# Antibody substitutions at the surface of a STAS domain

A lone lysine supplies the only charged side chain in an otherwise nonpolar and neutral polar site on a STAS domain-containing protein from an unclassified Neptuniibacter. The binder against this mostly helical surface is an antibody Fv. All structures here are models, and every gain, loss or lack of change is estimated by computation rather than measured.

Target sequence: MMDANSVLAMPEELSIANVTEWQQKLGNYLNSVDSVVLDGAQLSRVDTAALQLLTAFCLKAQNLQKSVEWKNPSDSLVKTACQLGLEKTLSLKND

Starting Fv: VH: QVQLLESGAVLARPGTSVKISCKASGFTFRLYSDHWVKQRPGQGLEWIGGNMPALGLTMYDPKFQGRVTITADTSTSTVFMELSSLRSEDTAVYYCARFDVTKGMYWGQGTLVTVSS VL: DIQMTQSPSSLSASVGDRVTITCKASQDIGGFLSWYQQKPEKAPKSLIYYTDILVDGVPSRFSGSGSGTDYTLTISSLQPEDFATYYCLQSFSSPWTFGGGTKVEIK

A model of the two together, with the target as the first chain:
């Protein structure tokens, strides 16, 4: 059980193969913390389902007025988010 | 503001092809997918297929037996659906739709295709 | 293919009623479910995506819930403009599949 200050470690790959598992993990995490911190140190591979899951998660956190921060986002994740116009939505770029 | 504008109604013969266009305007995000949805008179909605241009990904419902082709011209912000070997059961309204991952689904006005001998 | 069983297929209700429409997926769809409203001779209108995120401009009387295989659209106080047919759509796995629709009629 996670406490209000815990960091959620993201997997090396987030994709259609594991998105239902991670929907549950992200949902449980969101309900257990006051602010979201995602550790992207290992996260290097995402597909369309992963990007949609992360987008839905960040939008839900925003609706709950919970901040989202990334620890160690990979350069590739940040670049992909920027190329797709998702950098602000995913909290991968300051305003 | 966002808009999807479809090409006009079509009257076609069985065995021929139809190509419908859908022009998108006002969209600012690059992660989206475009979809085609069929609705026969008095019937529900049926997904035909979709395309995500940023990832070069196209998906089809196998029920169309390879008769459908979805393409896009990103320079004109237009997506197309071509349906070949038309049958009477292809008479329907065809909607284009764009799923924006941050805003949800936007819909075109629909294109009536009538297949008659 | 993921089958979406939508129920009821039709219902009669009065203005002010609470209306609940359900969709059951044949497998876990991870919250990749959206809801649409359609009036006769009109294009569908998007209400909710990702289970419970309300589309901008949609009245707050509409809400979504669910997880796994079971999902629900709720209209907390039915208004005259809400008489329409409602559809769910799973967007988890190709081919994407709609529910059969629920026609909401005046009692």
């Amino acid at each position: 059980m996670m406490d209000a200050n815990s960091v959620l470690a993201m997997p090396e790959e987030l994709s259609i193969a594991n998105v239902t598992e991670w929907q549950q993990k992200l949902g449980n995490y969101l309900n257990s913390v006051d602010s979201v911190v995602l550790d992207g140190a290992q996260l290097s591979r995402v597909d369309t389902a992963a990007l949609q899951l992360l987008t839905a998660f960040c939008l839900k956190a925003q609706n709950l007025q919970k901040s989202v921060e990334w620890k160690n986002p990979s350069d590739s994740l940040v670049k992909t988010a920027c190329q797709l116009g998702l950098e602000k939505t995913l909290s991968l770029k300051n305003d | 503001q966002v808009q999807l504008l479809e090409s006009g109604a079509v009257l076609a013969r069985p065995g021929t092809s139809v190509k419908i266009s859908c022009k998108a305007s006002g969209f600012t995000f690059r992660l989206y997918s475009d979809h085609w949805v069929k609705q026969r008179p008095g019937q529900g909605l049926e997904w035909i297929g979709g395309n995500m241009p940023a990832l070069g990904l196209t998906m089809y419902d196998p029920k169309f037996q390879g008769r459908v082709t979805i393409t896009a011209d990103t320079s004109t912000s237009t997506v197309f659906m071509e349906l070949s070997s038309l049958r009477s059961e292809d008479t329907a309204v065809y909607y284009c739709a764009r799923f924006d991952v941050t805003k949800g689904m936007y819909w075109g006005q629909g294109t009536l295709v009538t297949v008659s001998s | 293919d993921i089958q979406m069983t939508q129920s009821p297929s039709s219902l009669s209700a009065s203005v002010g009623d609470r209306v609940t429409i359900t969709c059951k997926a044949s497998q876990d769809i991870g919250g990749f479910l959206s809801w649409y409203q359609q009036k006769p001779e009109k294009a569908p209108k998007s209400l909710i995506y990702y289970t419970d995120i309300l589309v901008d401009g949609v009245p707050s009387r509409f809400s979504g819930s669910g997880s796994g295989t079971d999902y629900t659209l709720t209209i907390s106080s039915l208004q005259p403009e809400d008489f329409a047919t409602y559809y769910c759509l799973q967007s988890f796995s190709s081919p994407w599949t709609f529910g059969g629709g629920t026609k909401v009629e005046i009692k």

Binder residues carry H: or L: for the heavy or light chain, numbered sequentially along each; target residues have no prefix. Initially, the light chain reaches from I16 and T20 across Q52 to the lysine, K60, while the heavy chain covers T48, L51, Q52 and Q83 to G85. Each mutant is made from and compared with the template, the best design up to that point.

## The face around T20 and Q52

L:Y50->W replaces a CDR-L2 tyrosine that rests on Q52 and A56 and forms a backbone hydrogen bond with K60. The calculation strongly disfavors this mutant. No reliable binding mode emerges, possibly because the indole is too broad to lie against the helix.

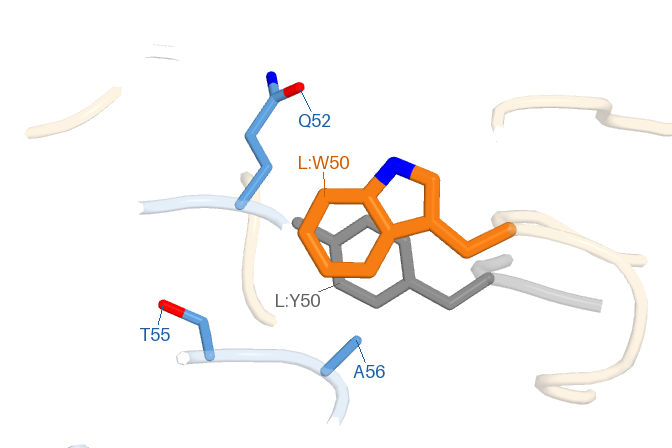
L:Y50->W near Q52, T55 and A56, with the old side chain in gray, the new one in orange and target residues in blue. These views use one predicted model apiece and draw its polar contacts as dashes; the text goes by what most predictions agree on, which may be fewer bonds.

H:V101->Q changes a CDR-H3 valine in contact with Q52. By the model, the mutant is far less likely to bind, and its placement is uncertain. A longer, polar side chain may be hard to bury where a compact nonpolar one fits.

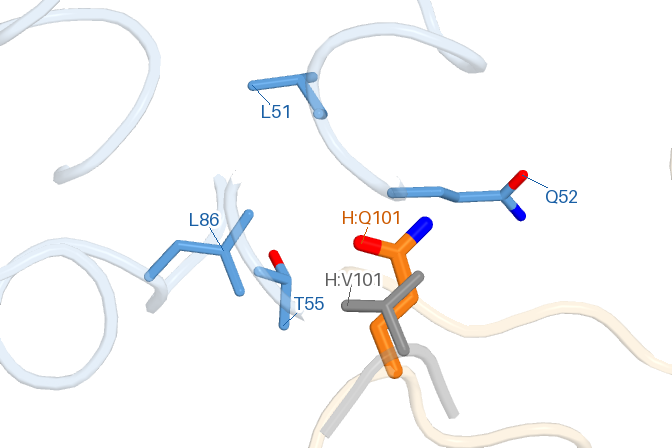
H:V101->Q with L51, Q52, T55 and L86.

L:F32->I and L:F92->E together remove the CDR-L1 ring on V19 and Q52 and the CDR-L3 ring on I16 and T20. Predicted affinity falls sharply, and the model settles on no dependable complex. Lost aromatic packing or a charge beside I16 could be responsible.

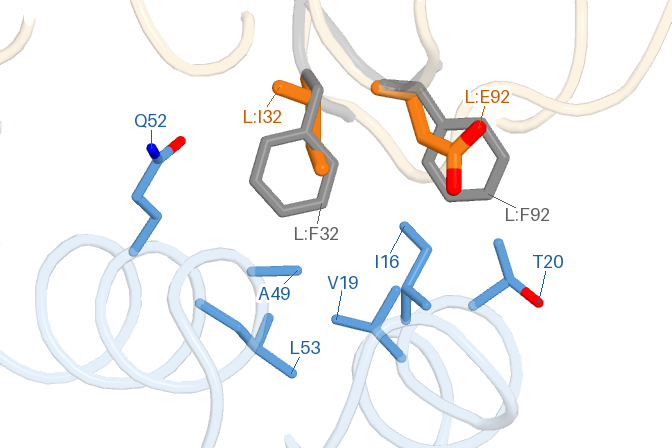
L:F32->I and L:F92->E, overlaid on the earlier design's pose, with I16, V19, T20 and Q52.

L:G30->A adds a methyl group to a CDR-L1 glycine that only grazes T20 and Q23. The modelled interface improves greatly, and this mutant becomes the template. The alanine lies against V19 and T20, probably filling a small gap and perhaps stiffening the loop. The gain comes even though H:R30 loses its hydrogen bond to the Q83 backbone and L:F32 loses contact with V19 and Q52.

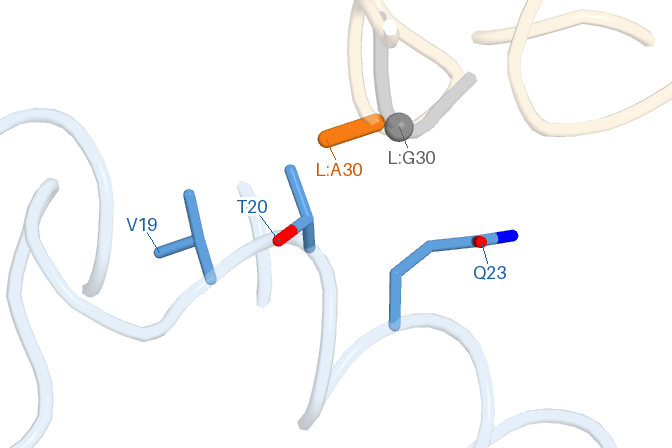
L:G30->A with V19, T20 and Q23.

## The stretch from L84 to T89

H:L31->P alters a CDR-H1 leucine that now both packs against L84 and shares a backbone-to-backbone hydrogen bond with it. The substitution is expected to reduce affinity. Proline touches L84 and L86, but the hydrogen bond disappears, as does the contact of H:T102 with T89. Proline's constrained backbone, which lacks an amide hydrogen, may not suit this pairing.

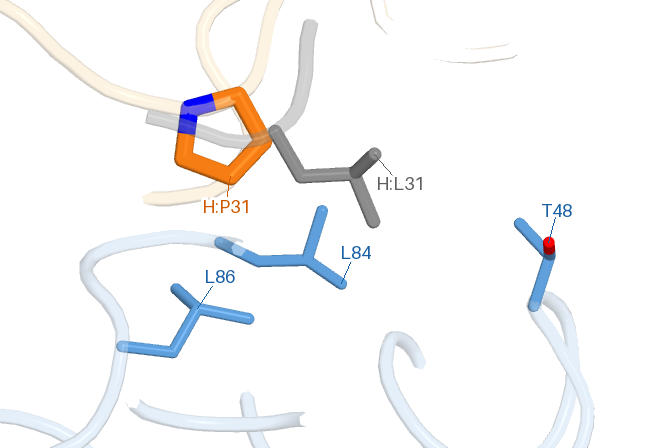
H:L31->P with T48, L84 and L86.

H:L31->F changes the same leucine, alongside L:Y50->L at the tyrosine contacting A56 and K60. The modelled interface deteriorates severely. Phenylalanine reaches T48, L51, L84 and L86, and the new leucine keeps A56, but the backbone hydrogen bonds to L84 and K60 are both gone. Wider nonpolar contact apparently fails to compensate, although the two effects cannot be separated.

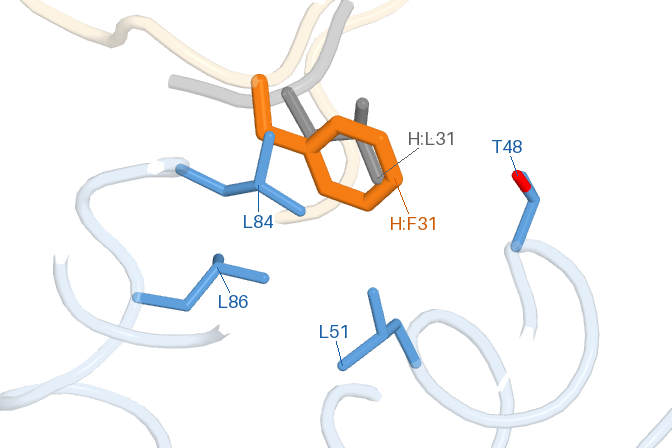
H:L31->F with T48, L51, L84 and L86.

H:T102->Y enlarges a CDR-H3 threonine that sits against T89. This mutant is much less likely to bind, by the model, which finds no convincing pose. The space beside T89 may be too small for a ring.

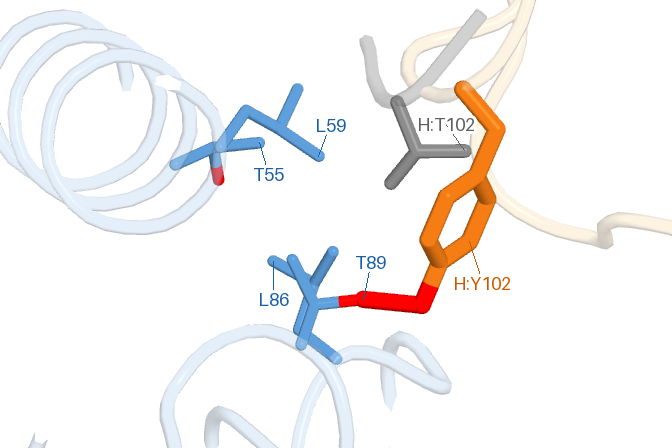
H:T102->Y with T55, L59, L86 and T89.

## The first loops of both chains

L:G31->D places a carboxylate on a CDR-L1 glycine with no consistent target contact. The calculation favors the mutant, which takes over as the template. The aspartate packs against Q23, hydrogen bonds to it and forms a salt bridge with K60, so the benefit plausibly comes from engaging polar groups on two helices. Nearby, L:A30 gains Q23, L:F32 regains Q52 and L:Y50 reaches L59.

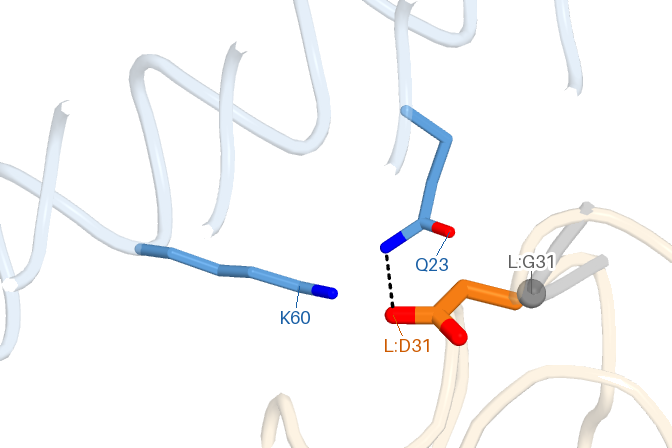
L:G31->D with Q23 and K60.

H:L31->V shortens the CDR-H1 leucine, which here contacts L84 and L86 and retains its backbone bond to L84. A large reduction in affinity is expected. Valine touches both target leucines, yet the hydrogen bond is lost and H:F29 leaves L84. As with proline and phenylalanine, a different shape seems to disturb the backbone pairing.

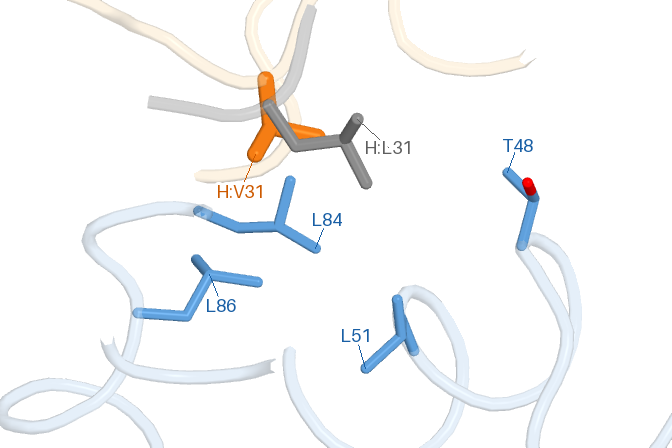
H:L31->V with T48, L51, L84 and L86.

H:R30->K and H:L31->F combine substitutions at the arginine lying on G85 and the leucine on L84 and L86. The pair is heavily disfavored by the calculation. Lysine makes no stable contact, while phenylalanine adds L51 but again lacks the bond to L84. Either loss could contribute.

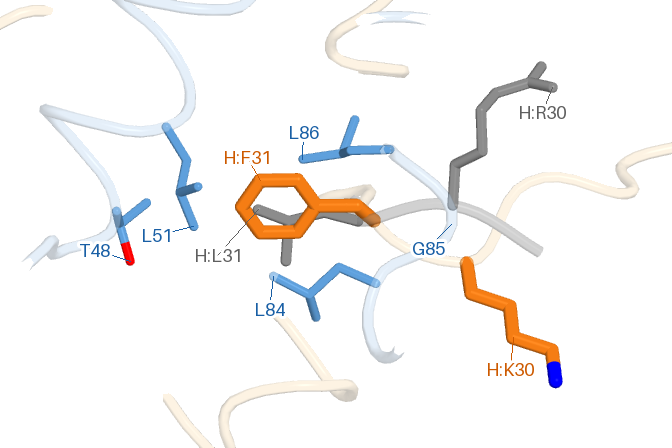
H:R30->K and H:L31->F with L51, L84, G85 and L86.

## The I16 patch and neighboring contacts

L:F92->W expands the CDR-L3 ring covering I16, V19 and T20. The model rates binding as far less likely and yields no trustworthy arrangement of the complex. Tryptophan may be too bulky for this patch.

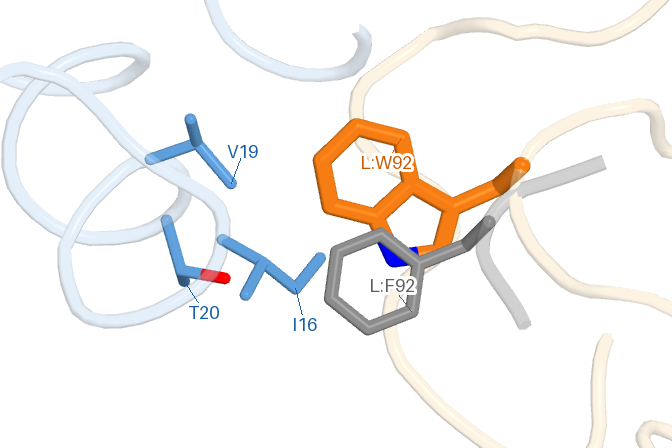
L:F92->W with I16, V19 and T20.

L:A30->L and L:F32->W enlarge two CDR-L1 residues: the alanine on T20 and Q23, and the phenylalanine now on A49, Q52 and L53. The substitutions are expected to reduce affinity drastically. With no well-defined pose to inspect, crowding at either position is only a plausible explanation.

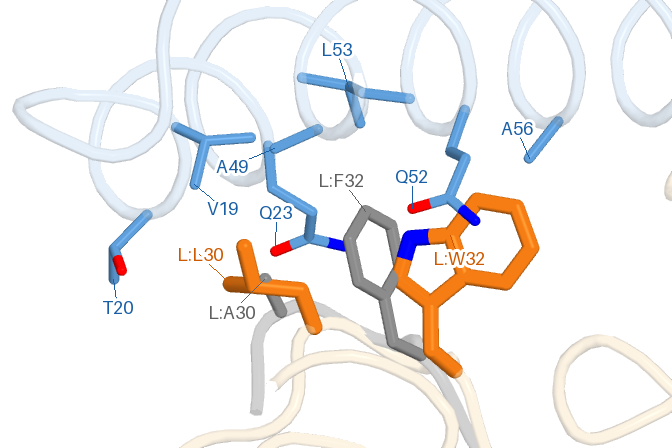
L:A30->L and L:F32->W with T20, Q23, A49, Q52 and L53.

H:T102->V and L:F92->L replace the threonine on T89 and the phenylalanine on I16, V19 and T20. The modelled interface improves, and both substitutions enter the template. Valine keeps T89, exchanging a hydroxyl for a methyl at similar size, while leucine retains only I16. Contacts of L:F32 with L53 and L:Y49 with L59 also lapse, so added packing does not explain the gain. Easier burial of valine or a looser fit for leucine might, but neither is tested alone.

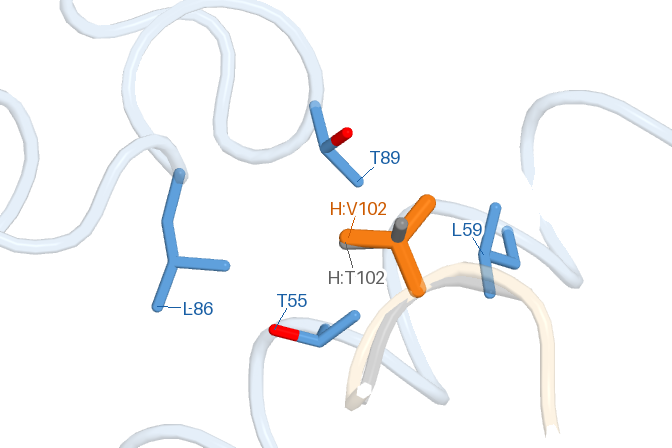
H:T102->V with T55, L59, L86 and T89.

## CDR-L2 and CDR-H2

L:D52->H exchanges the CDR-L2 aspartate that forms a salt bridge with K60. The modelled interface deteriorates markedly. Histidine still touches K60 but offers no negative charge, and L:I53 loses its contact with the lysine. The missing ion pair is the likely cause, even with L:D31 still present.

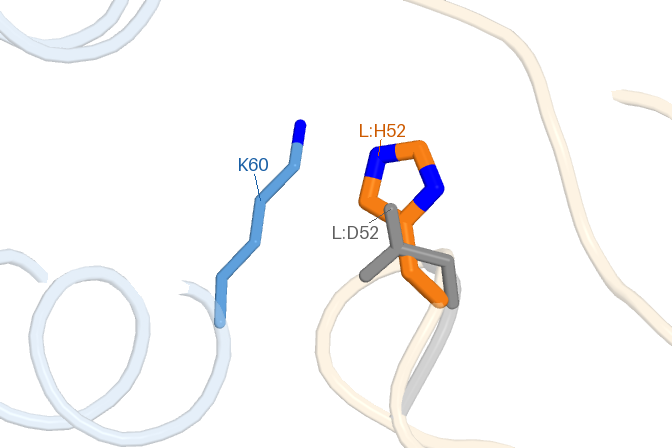
L:D52->H with K60.

H:A54->D charges a CDR-H2 alanine that just brushes L84, and L:Y50->F removes the hydroxyl from the tyrosine contacting A56, L59 and K60. The calculation strongly disfavors the combination. Aspartate finds no lasting partner; phenylalanine keeps A56 and the backbone bond to K60 but trades L59 for Q52. An unpaired charge near L84 may be costly, though the lost hydroxyl could matter too.

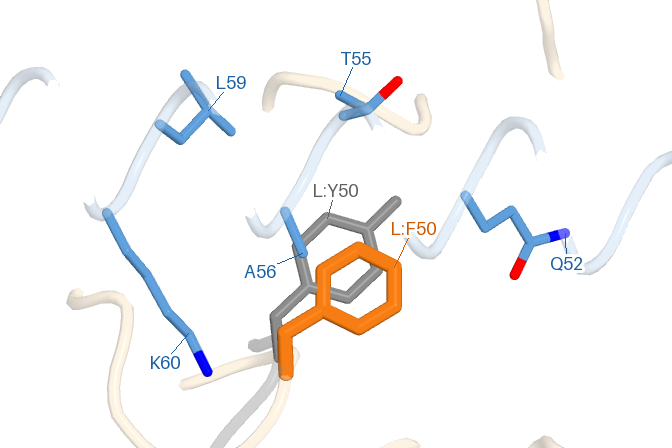
L:Y50->F with Q52, T55, A56, L59 and K60.

## What the site wants

The best design overall carries L:G30->A, L:G31->D, L:F92->L and H:T102->V. It has a confidently modelled interface and is far more likely to bind than the starting Fv, by the model.

Final Fv: VH: QVQLLESGAVLARPGTSVKISCKASGFTFRLYSDHWVKQRPGQGLEWIGGNMPALGLTMYDPKFQGRVTITADTSTSTVFMELSSLRSEDTAVYYCARFDVVKGMYWGQGTLVTVSS VL: DIQMTQSPSSLSASVGDRVTITCKASQDIADFLSWYQQKPEKAPKSLIYYTDILVDGVPSRFSGSGSGTDYTLTISSLQPEDFATYYCLQSLSSPWTFGGGTKVEIK

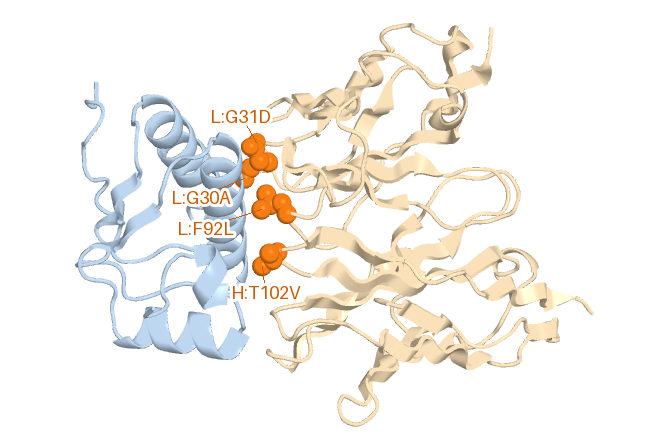
The final complex, with the target in pale blue, the binder in pale orange and side chains that differ from the start as orange spheres.

The predictions favor acidic side chains around K60: L:D52 pairs with it, and L:D31 links it to Q23. They favor tyrosine at L:50, over A56 and L59, and leucine at H:31, the only residue tried there that keeps the backbone bond to L84. Compact nonpolar residues suit the remaining variable contacts: L:A30 on V19, T20 and Q23, H:V101 on Q52 and T55, and, as a pair, H:V102 on T89 with L:L92 on I16. L:F32 on V19 and Q52 and H:R30 on G85 are retained, though changed only in double mutants. H:M52 and H:L55 on T48, L:D28 on T20 and L:I53 on L59 and K60 complete the interface untested.

The calculations argue against larger rings at L:50, L:92 or H:102, glutamine at H:101, and giving up the charge at L:52. Acids beside the nonpolar I16 and L84 also appear unpromising, on the weaker evidence of paired substitutions.